Researcher: What surface does this nanobody cover? The target is an HTH iclR-type domain-containing protein from Actinomycetes.

Target sequence: MTTDRPDDVGLRARQPKAVRSALAVLEEVARCGPGVTGLEVSRNLGLPKATTYRLLNLLVEDEYLVRLPDLSGFALGRKVELLVQLSGVGGSRPGSPRDRI

Starting nanobody: EVQLLESGGGEVQPGGSLRLSCAASGFTFSSAYMSWYRQAPGKQREWVSTISDDGTTAYAESVKGRFTISRDNAKNTLYLQMSSLRAEDTAVYYCARGFLGVPSRDPEGDDVWGQGTLVTVKP

Predicted starting complex, target first:
């Protein structure tokens, strides 16, 4: 039976686990494709269900994810798409329609 | 205590209609995703329909067009209006609350369950 090696407290403070977990959740939704469920994300990442669901809800609130309208699961949200377009990696620029009603 | 109580089940002829109710207590009903599931004898529990907190609905293909899920947040009650009932709709029907408001069509994604109400469609 091995106990976790005690890591330097400074190393843990420099790598916030919550941020890495949120990014892992976002990346897992991208990897699985539209319709991945919260249960699938939790299982695939080995994160507790409550932790996973809280992160999914936060990412939806911030528009990194979206709930599909058929309520089957999650997909990447508009903010991810915008970030890719702003970076220029996709070779396309976002359309800029005039503000209208 | 968080509780869900189904009612409205019974016997009905093929082609008939029935309205199920699920009375909720002990939580903020208006913020919850709510679902109906059903379980026929010898079968696994299957998803029937879900309604989100904002009223978005989804249905299993086998009931689409015949069943309507709705909610009354003032009465803390979930409904399932069933029409054009068929023998294969015979099952115990359960209402359930989605864990932390995350949508799931899988019973493992729900954290509170009612005891069920039996719907029998007579041949």
């Amino acid at each position: 039976m091995t106990t976790d090696r005690p890591d330097d407290v400074g190393l843990r403070a420099r790598q916030p686990k919550a941020v890495r977990s949120a990014l892992a959740v976002l990346e897992e939704v991208a990897r699985c494709g539209p319709g991945v469920t919260g249960l699938e994300v939790s299982r695939n990442l080995g994160l507790p269900k409550a932790t996973t669901y809280r992160l999914l809800n936060l990412l939806v609130e911030d528009e990194y994810l979206v709930r599909l309208p058929d309520l089957s699961g999650f997909a990447l949200g508009r903010k991810v798409e915008l970030l890719v377009q702003l970076s220029g990696v996709g070779g396309s620029r976002p359309g800029s329609p005039r503000d209208r009603i | 205590e968080v509780q869900l109580l189904e009612s409205g089940g019974g016997e009905v002829q093929p082609g008939g209609s029935l309205r199920l109710s699920c009375a909720a207590s002990g939580f903020t009903f208006s913020s919850a995703y709510m679902s109906w599931y059903r379980q026929a004898p010898g079968k696994q529990r299957e998803w029937v329909s879900t309604i989100s907190d904002d009223g978005t609905t989804a249905y299993a293909e086998s009931v689409k067009g015949r069943f309507t899920i709705s909610r009354d947040n003032a009465k803390n009650t979930l409904y399932l209006q069933m029409s054009s009932l068929r023998a294969e709709d015979t099952a115990v029907y359960y209402c359930a609350r989605g864990f932390l408001g995350v949508p799931s069509r899988d019973p493992e994604g729900d954290d509170v369950w009612g005891q069920g109400t039996l719907v029998t469609v007579k041949p």

Modeller: It covers a patch of helices, strands and loops, where the target's Leu39, Tyr53, Leu71 and Phe74 lie among the charged Arg43, Lys49, Arg67 and Asp70. The binder's CDR3 makes most of the contact, while CDR2 rests on Leu71 and CDR1 reaches Arg67. Numbering is sequential along each chain, with no antibody scheme. All structures and outcomes here are computed predictions, and none is confirmed by experiment. Each mutant is compared with the parent, the best design up to that point.

Researcher: In CDR3, Asp106 lies against the target's Leu39. What does D106E do?

Modeller: It ranks about the same, so the parent stays. Glu106 keeps the Leu39 contact and adds a salt bridge to the target's Arg43. An exposed ion pair may gain little over leaving both charges in water.

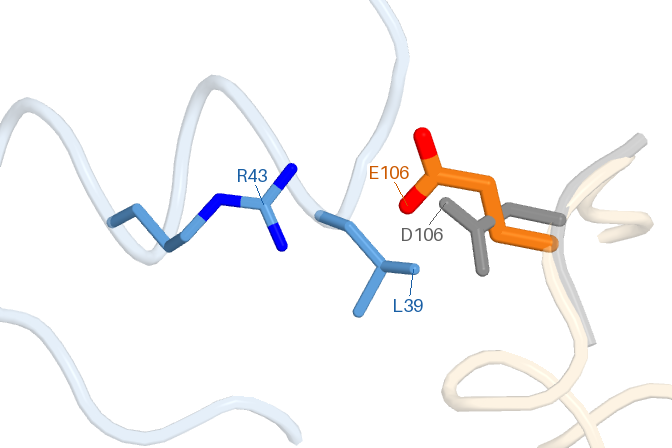
D106E near Leu39 and Arg43, with the old side chain gray, the new one orange and target residues blue. Throughout, dashed lines are the polar contacts of just the one model drawn; a bond that most other predictions lack is treated as absent in the text.

Researcher: What about Y33E, G101N, S104W and E108Y together? Tyr33 hydrogen-bonds to the target's Arg67, Gly101 grazes Asn57 and Arg67, and Ser104 brushes Leu39. Glu108 contacts Leu39 and has a backbone hydrogen bond to Lys49.

Modeller: This mutant ranks worse, with no reliable placement on the target. Losing the Tyr33 ring or adding bulk near Leu39 could be responsible, but the four mutations cannot be separated here.

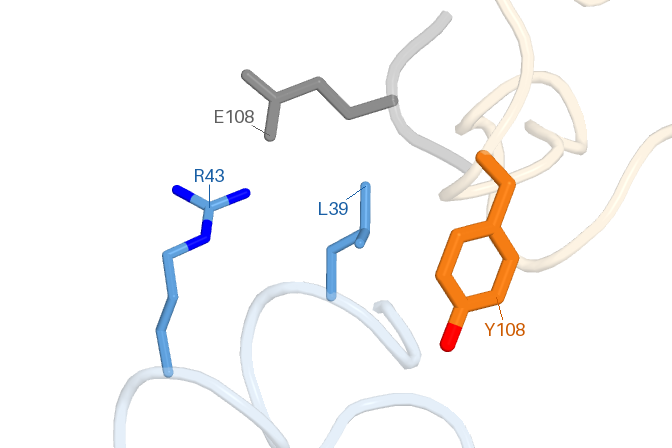
E108Y, with the mutant overlaid on the parent's pose, beside the target's Leu39 and Arg43.

Researcher: Another mutant combines D53G, G55S, F99E and D106E. Asp53 and Gly55 in CDR2 have no stable target contact, Phe99 in CDR3 lies against the target's Lys49, Ala50 and Tyr53, and Asp106 meets Leu39.

Modeller: Predicted affinity rises, and all four mutations enter the parent. Glu99 still contacts Lys49 and Tyr53 and now forms a salt bridge with Lys49. Glu106 pairs with Arg43, although the binder's Arg105 loses its salt bridge to Asp70. Matching the target's positive charges is a plausible reason, but D106E alone made no clear difference, and the CDR2 mutations may contribute.

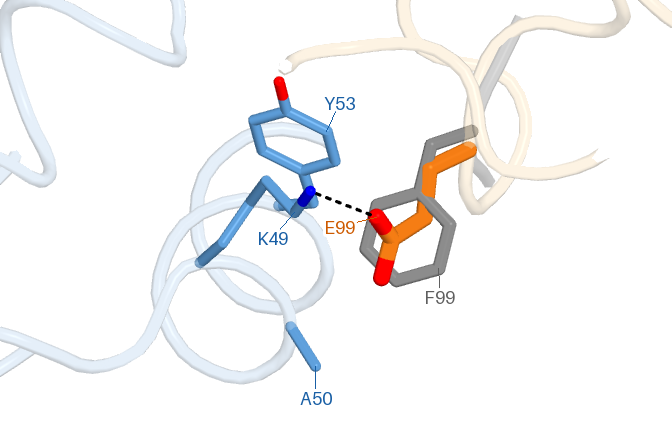
F99E beside the target's Lys49, Ala50 and Tyr53.

Researcher: The binder's Ser104 only skims the target's Leu39. How does S104L fare?

Modeller: It ranks far worse, and its bound arrangement is uncertain. A hydrophobic neighbour does not guarantee room for leucine, so the loop may need a small or polar residue here.

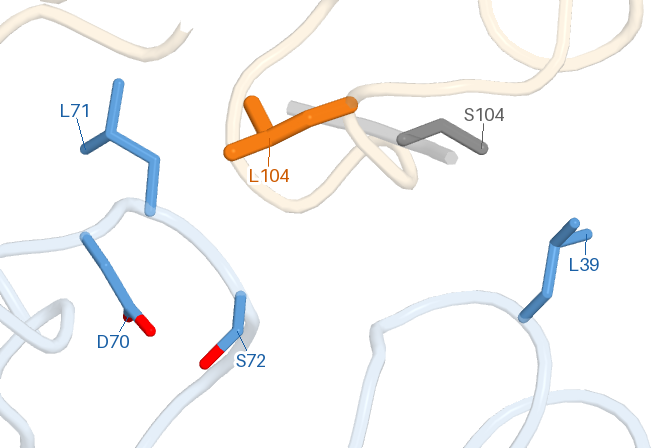
S104L with the target's Leu39, Asp70, Leu71 and Ser72.

Researcher: And L100F with D110A, both in CDR3? Leu100 sits against the target's Ala50 and Tyr53, with a backbone hydrogen bond to Asn57. Asp110 has no lasting contact.

Modeller: The pair is expected to hurt, and no dependable complex emerges. A rigid ring may fit the helix less well than leucine, or losing Asp110 may disturb the loop.

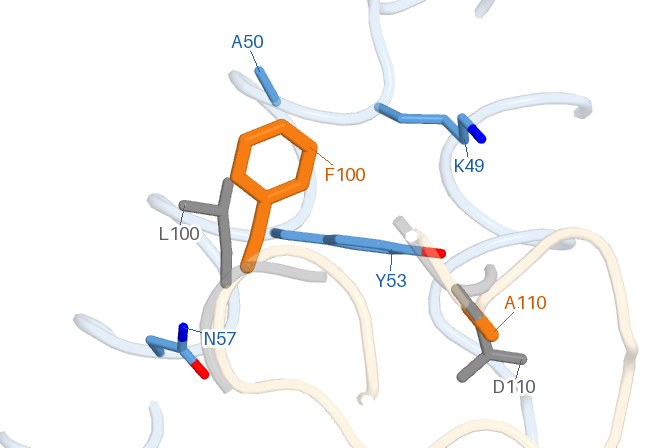
L100F and D110A, with the target's Lys49, Ala50, Tyr53 and Asn57.

Researcher: V102D changes a CDR3 valine that nestles against the target's Tyr53 and Phe74. What follows?

Modeller: Predicted affinity falls sharply, and the new contacts cannot be assigned. Aspartate probably pays heavily for shedding water beside those aromatic rings, whereas burying valine is favorable.

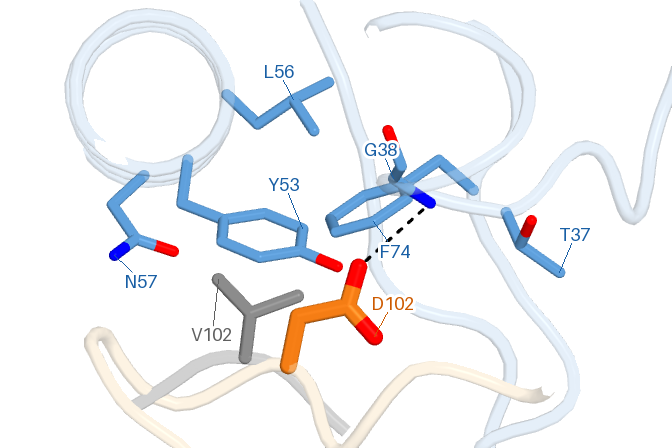
V102D among target residues including Tyr53, Leu56, Asn57 and Phe74.

Researcher: The parent's Glu99 touches the target's Tyr53 and pairs with Lys49. Does shortening it through E99D matter?

Modeller: The ranking is essentially unchanged, and Glu99 stays. Asp99 keeps both contacts, including the salt bridge, which suggests that either acid can reach the lysine.

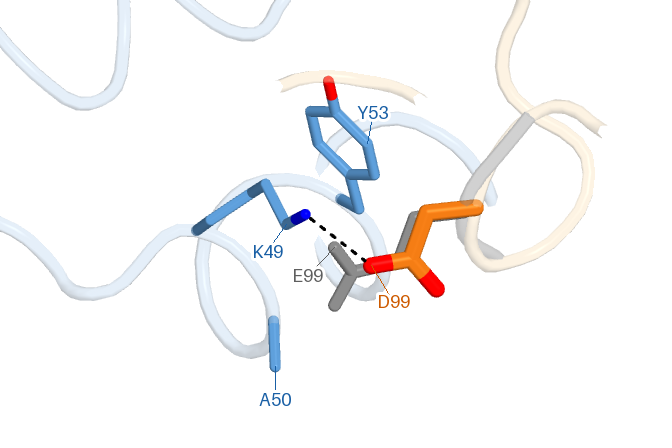
E99D next to the target's Lys49, Ala50 and Tyr53.

Researcher: What if L100F comes with Y33W? In this parent, Tyr33 hydrogen-bonds to the target's Arg67 and touches Leu71, while Leu100 still meets Ala50, Tyr53 and Asn57.

Modeller: That ranks lower, without a trustworthy pose. Both side chains grow, and the tyrosine hydroxyl disappears. Both mutants carrying L100F lose ground, which casts suspicion on phenylalanine, though neither isolates it.

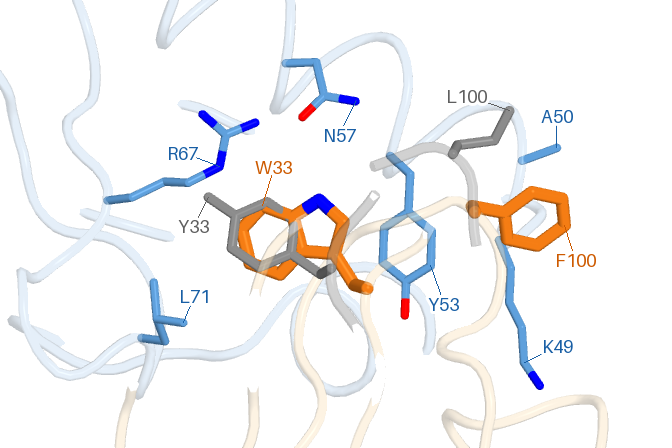
L100F and Y33W with target residues including Ala50, Tyr53, Arg67 and Leu71.

Researcher: E99W puts a large aromatic in place of the acid beside the target's Lys49 and Tyr53. How does it compare?

Modeller: It ranks worse, and where the tryptophan settles is unclear. It cannot form the salt bridge that glutamate and aspartate share, so lost charge is a likely cause, perhaps along with excess bulk.

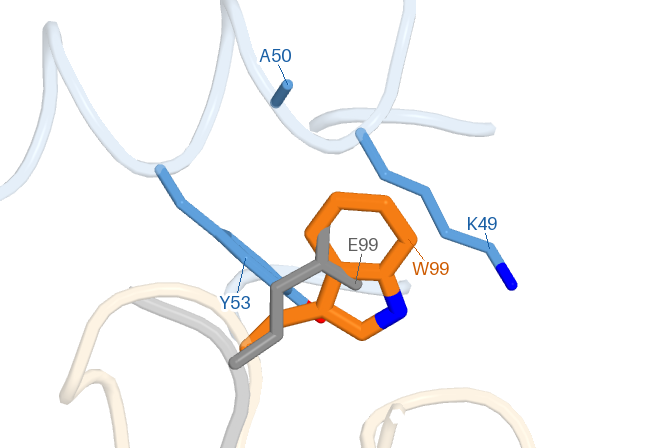
E99W alongside the target's Lys49, Ala50 and Tyr53.

Researcher: Arg105 in CDR3 hydrogen-bonds to the backbone of the target's Asp70 and leans on Ser72. What happens with R105H?

Modeller: Predicted affinity falls, leaving the binder's position in doubt. Histidine is shorter and mostly neutral, so it may fail to reach the backbone as arginine does.

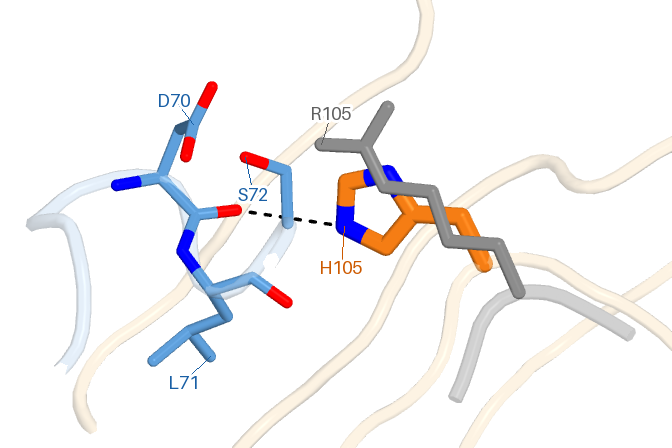
R105H by the target's Asp70, Leu71 and Ser72.

Researcher: Take G101A with E106A. Gly101 lightly touches the target's Asn57 and Arg67, while Glu106 contacts Leu39 and pairs with Arg43.

Modeller: This mutant ranks far lower and has no well-defined pose. Alanine at 106 cannot keep the salt bridge, and a methyl group at 101 could alter the loop. Either or both may be at fault.

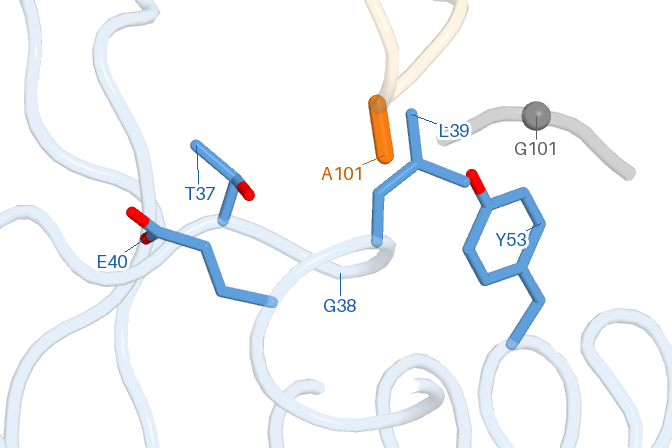
G101A, with the mutant superimposed on the parent's pose, near target residues including Thr37, Leu39 and Tyr53.

Researcher: And G101N alone, at that same glycine on the fringe of the target's Asn57 and Arg67?

Modeller: It ranks better and becomes the parent. Asn101 still only grazes those residues, but the binder's Leu100 gains contact with the target's Arg54. The benefit may be indirect, through loop shape, since asparagine tolerates some backbone angles that otherwise suit mainly glycine. G101N also belongs to the earlier four-mutation combination that ranks worse, so a group can conceal a useful member.

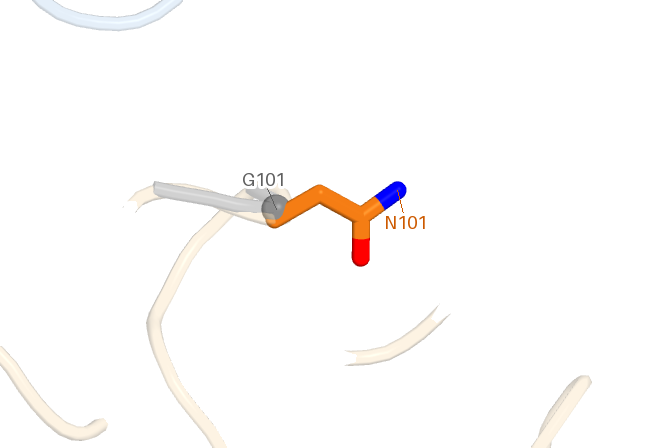
G101N, with no target residue near enough to draw.

Researcher: What does D110A do by itself, given that the binder's Asp110 has no consistent contact with the target?

Modeller: It is expected to hurt, so it is not kept. Ala110 makes no stable contact either. The binder's Asn101 gains a backbone hydrogen bond to Arg67, while Leu100 loses Arg54. That suggests a shift in the loop, though the contacts do not clearly explain the decline.

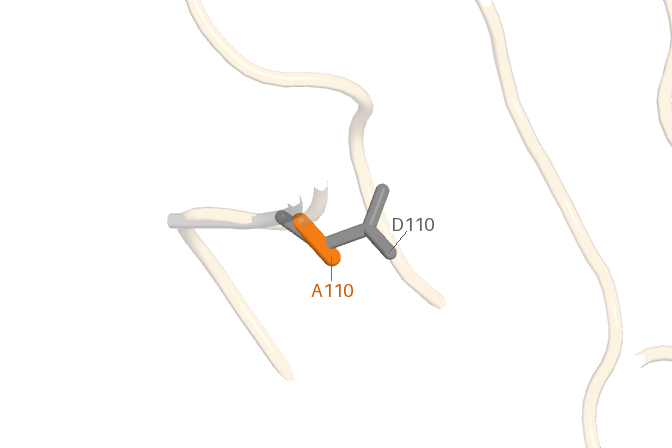
D110A, with no target residue within drawing range.

Researcher: Now D110A comes with G98E. Gly98, near the start of CDR3, likewise lacks a regular partner on the target.

Modeller: The pair ranks far better, and both mutations join the parent. Neither new residue holds a target contact. Elsewhere, the binder's Ser52 and Pro103 gain contact with Leu71 and Ser104 settles against Leu39, while Leu100 loses Ala50. Since D110A alone ranks worse, G98E makes the difference in this background, although its effect without D110A is unknown. Moving a negative charge across the base of CDR3 may seat the loop better.

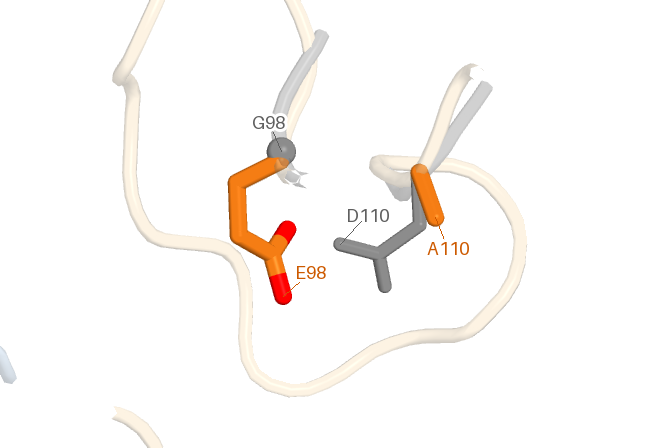
G98E and D110A, with no target residue close enough to show.

Researcher: How about P103M with G109E? Pro103 rests on the target's Leu71, and Gly109 just brushes Leu39, Lys49 and Tyr53.

Modeller: Predicted affinity falls steeply, and no convincing pose remains. Proline restricts the backbone while glycine permits unusual turns, so replacing both may distort CDR3. Their separate effects are unknown.

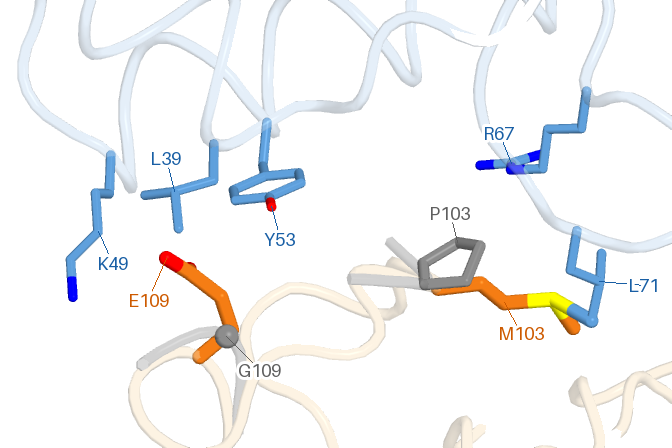
G109E and P103M with the target's Leu39, Lys49, Tyr53, Arg67 and Leu71.

Researcher: And A58L with R105I? Ala58 in CDR2 touches the target's Leu71, and Arg105 still meets the Asp70 backbone and Ser72.

Modeller: This ranks far worse, with contacts too uncertain to describe. Isoleucine's side chain cannot donate a hydrogen bond, which fits the decline with R105H, but leucine at 58 could also crowd Leu71.

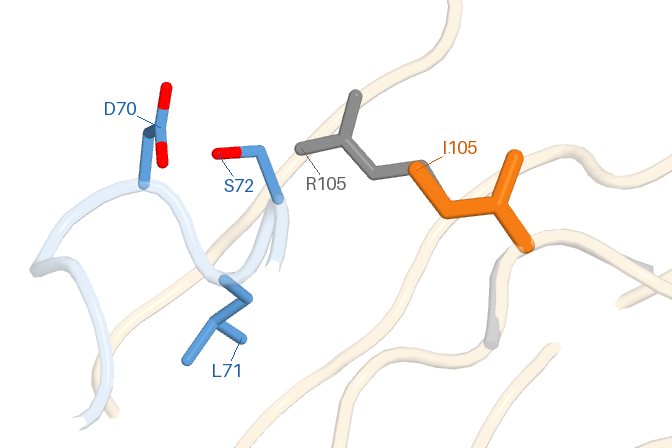
R105I, with the mutant placed on the parent's pose, beside the target's Asp70, Leu71 and Ser72.

Researcher: Which design is best overall?

Modeller: The one carrying D53G, G55S, G98E, F99E, G101N, D106E and D110A. It ranks far better than the start, and its interface is predicted with confidence.

Final sequence: EVQLLESGGGEVQPGGSLRLSCAASGFTFSSAYMSWYRQAPGKQREWVSTISGDSTTAYAESVKGRFTISRDNAKNTLYLQMSSLRAEDTAVYYCAREELNVPSREPEGADVWGQGTLVTVKP

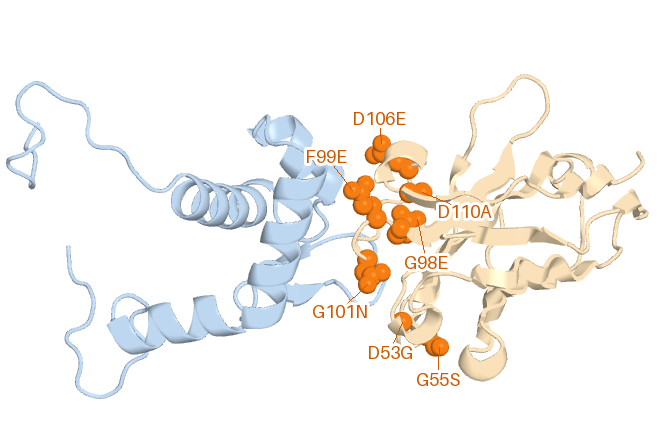
The whole final complex, with the target pale blue, the binder pale orange and side chains that differ from the start as orange spheres.

Researcher: So what does this target want from a binder?

Modeller: The predictions favor aliphatic side chains against its aromatic patch, with the binder's Leu100 on Tyr53 and Val102 on Tyr53 and Phe74. The target's Leu71 is covered by compact binder residues: Thr50, Ser52, Thr56, Ala58 and Pro103.

Around these, they favor acids facing the target's positive charges: glutamate or aspartate at 99 for Lys49, and Glu106 and Glu108 for Arg43, both also lying on Leu39. The binder's Arg105 supplies a long hydrogen-bond donor for the Asp70 backbone, while Leu100 and Asn101 make backbone hydrogen bonds to Asn57 and Arg67. Loop shape appears to matter too, given the gains from Asn101 and from Glu98 with Ala110.

They disfavor aspartate at 102, leucine at 104, tryptophan at 99 and histidine at 105. Phenylalanine at 100 and replacements of Tyr33, Pro103 or Gly109 also look risky, though that evidence comes only from combined mutations.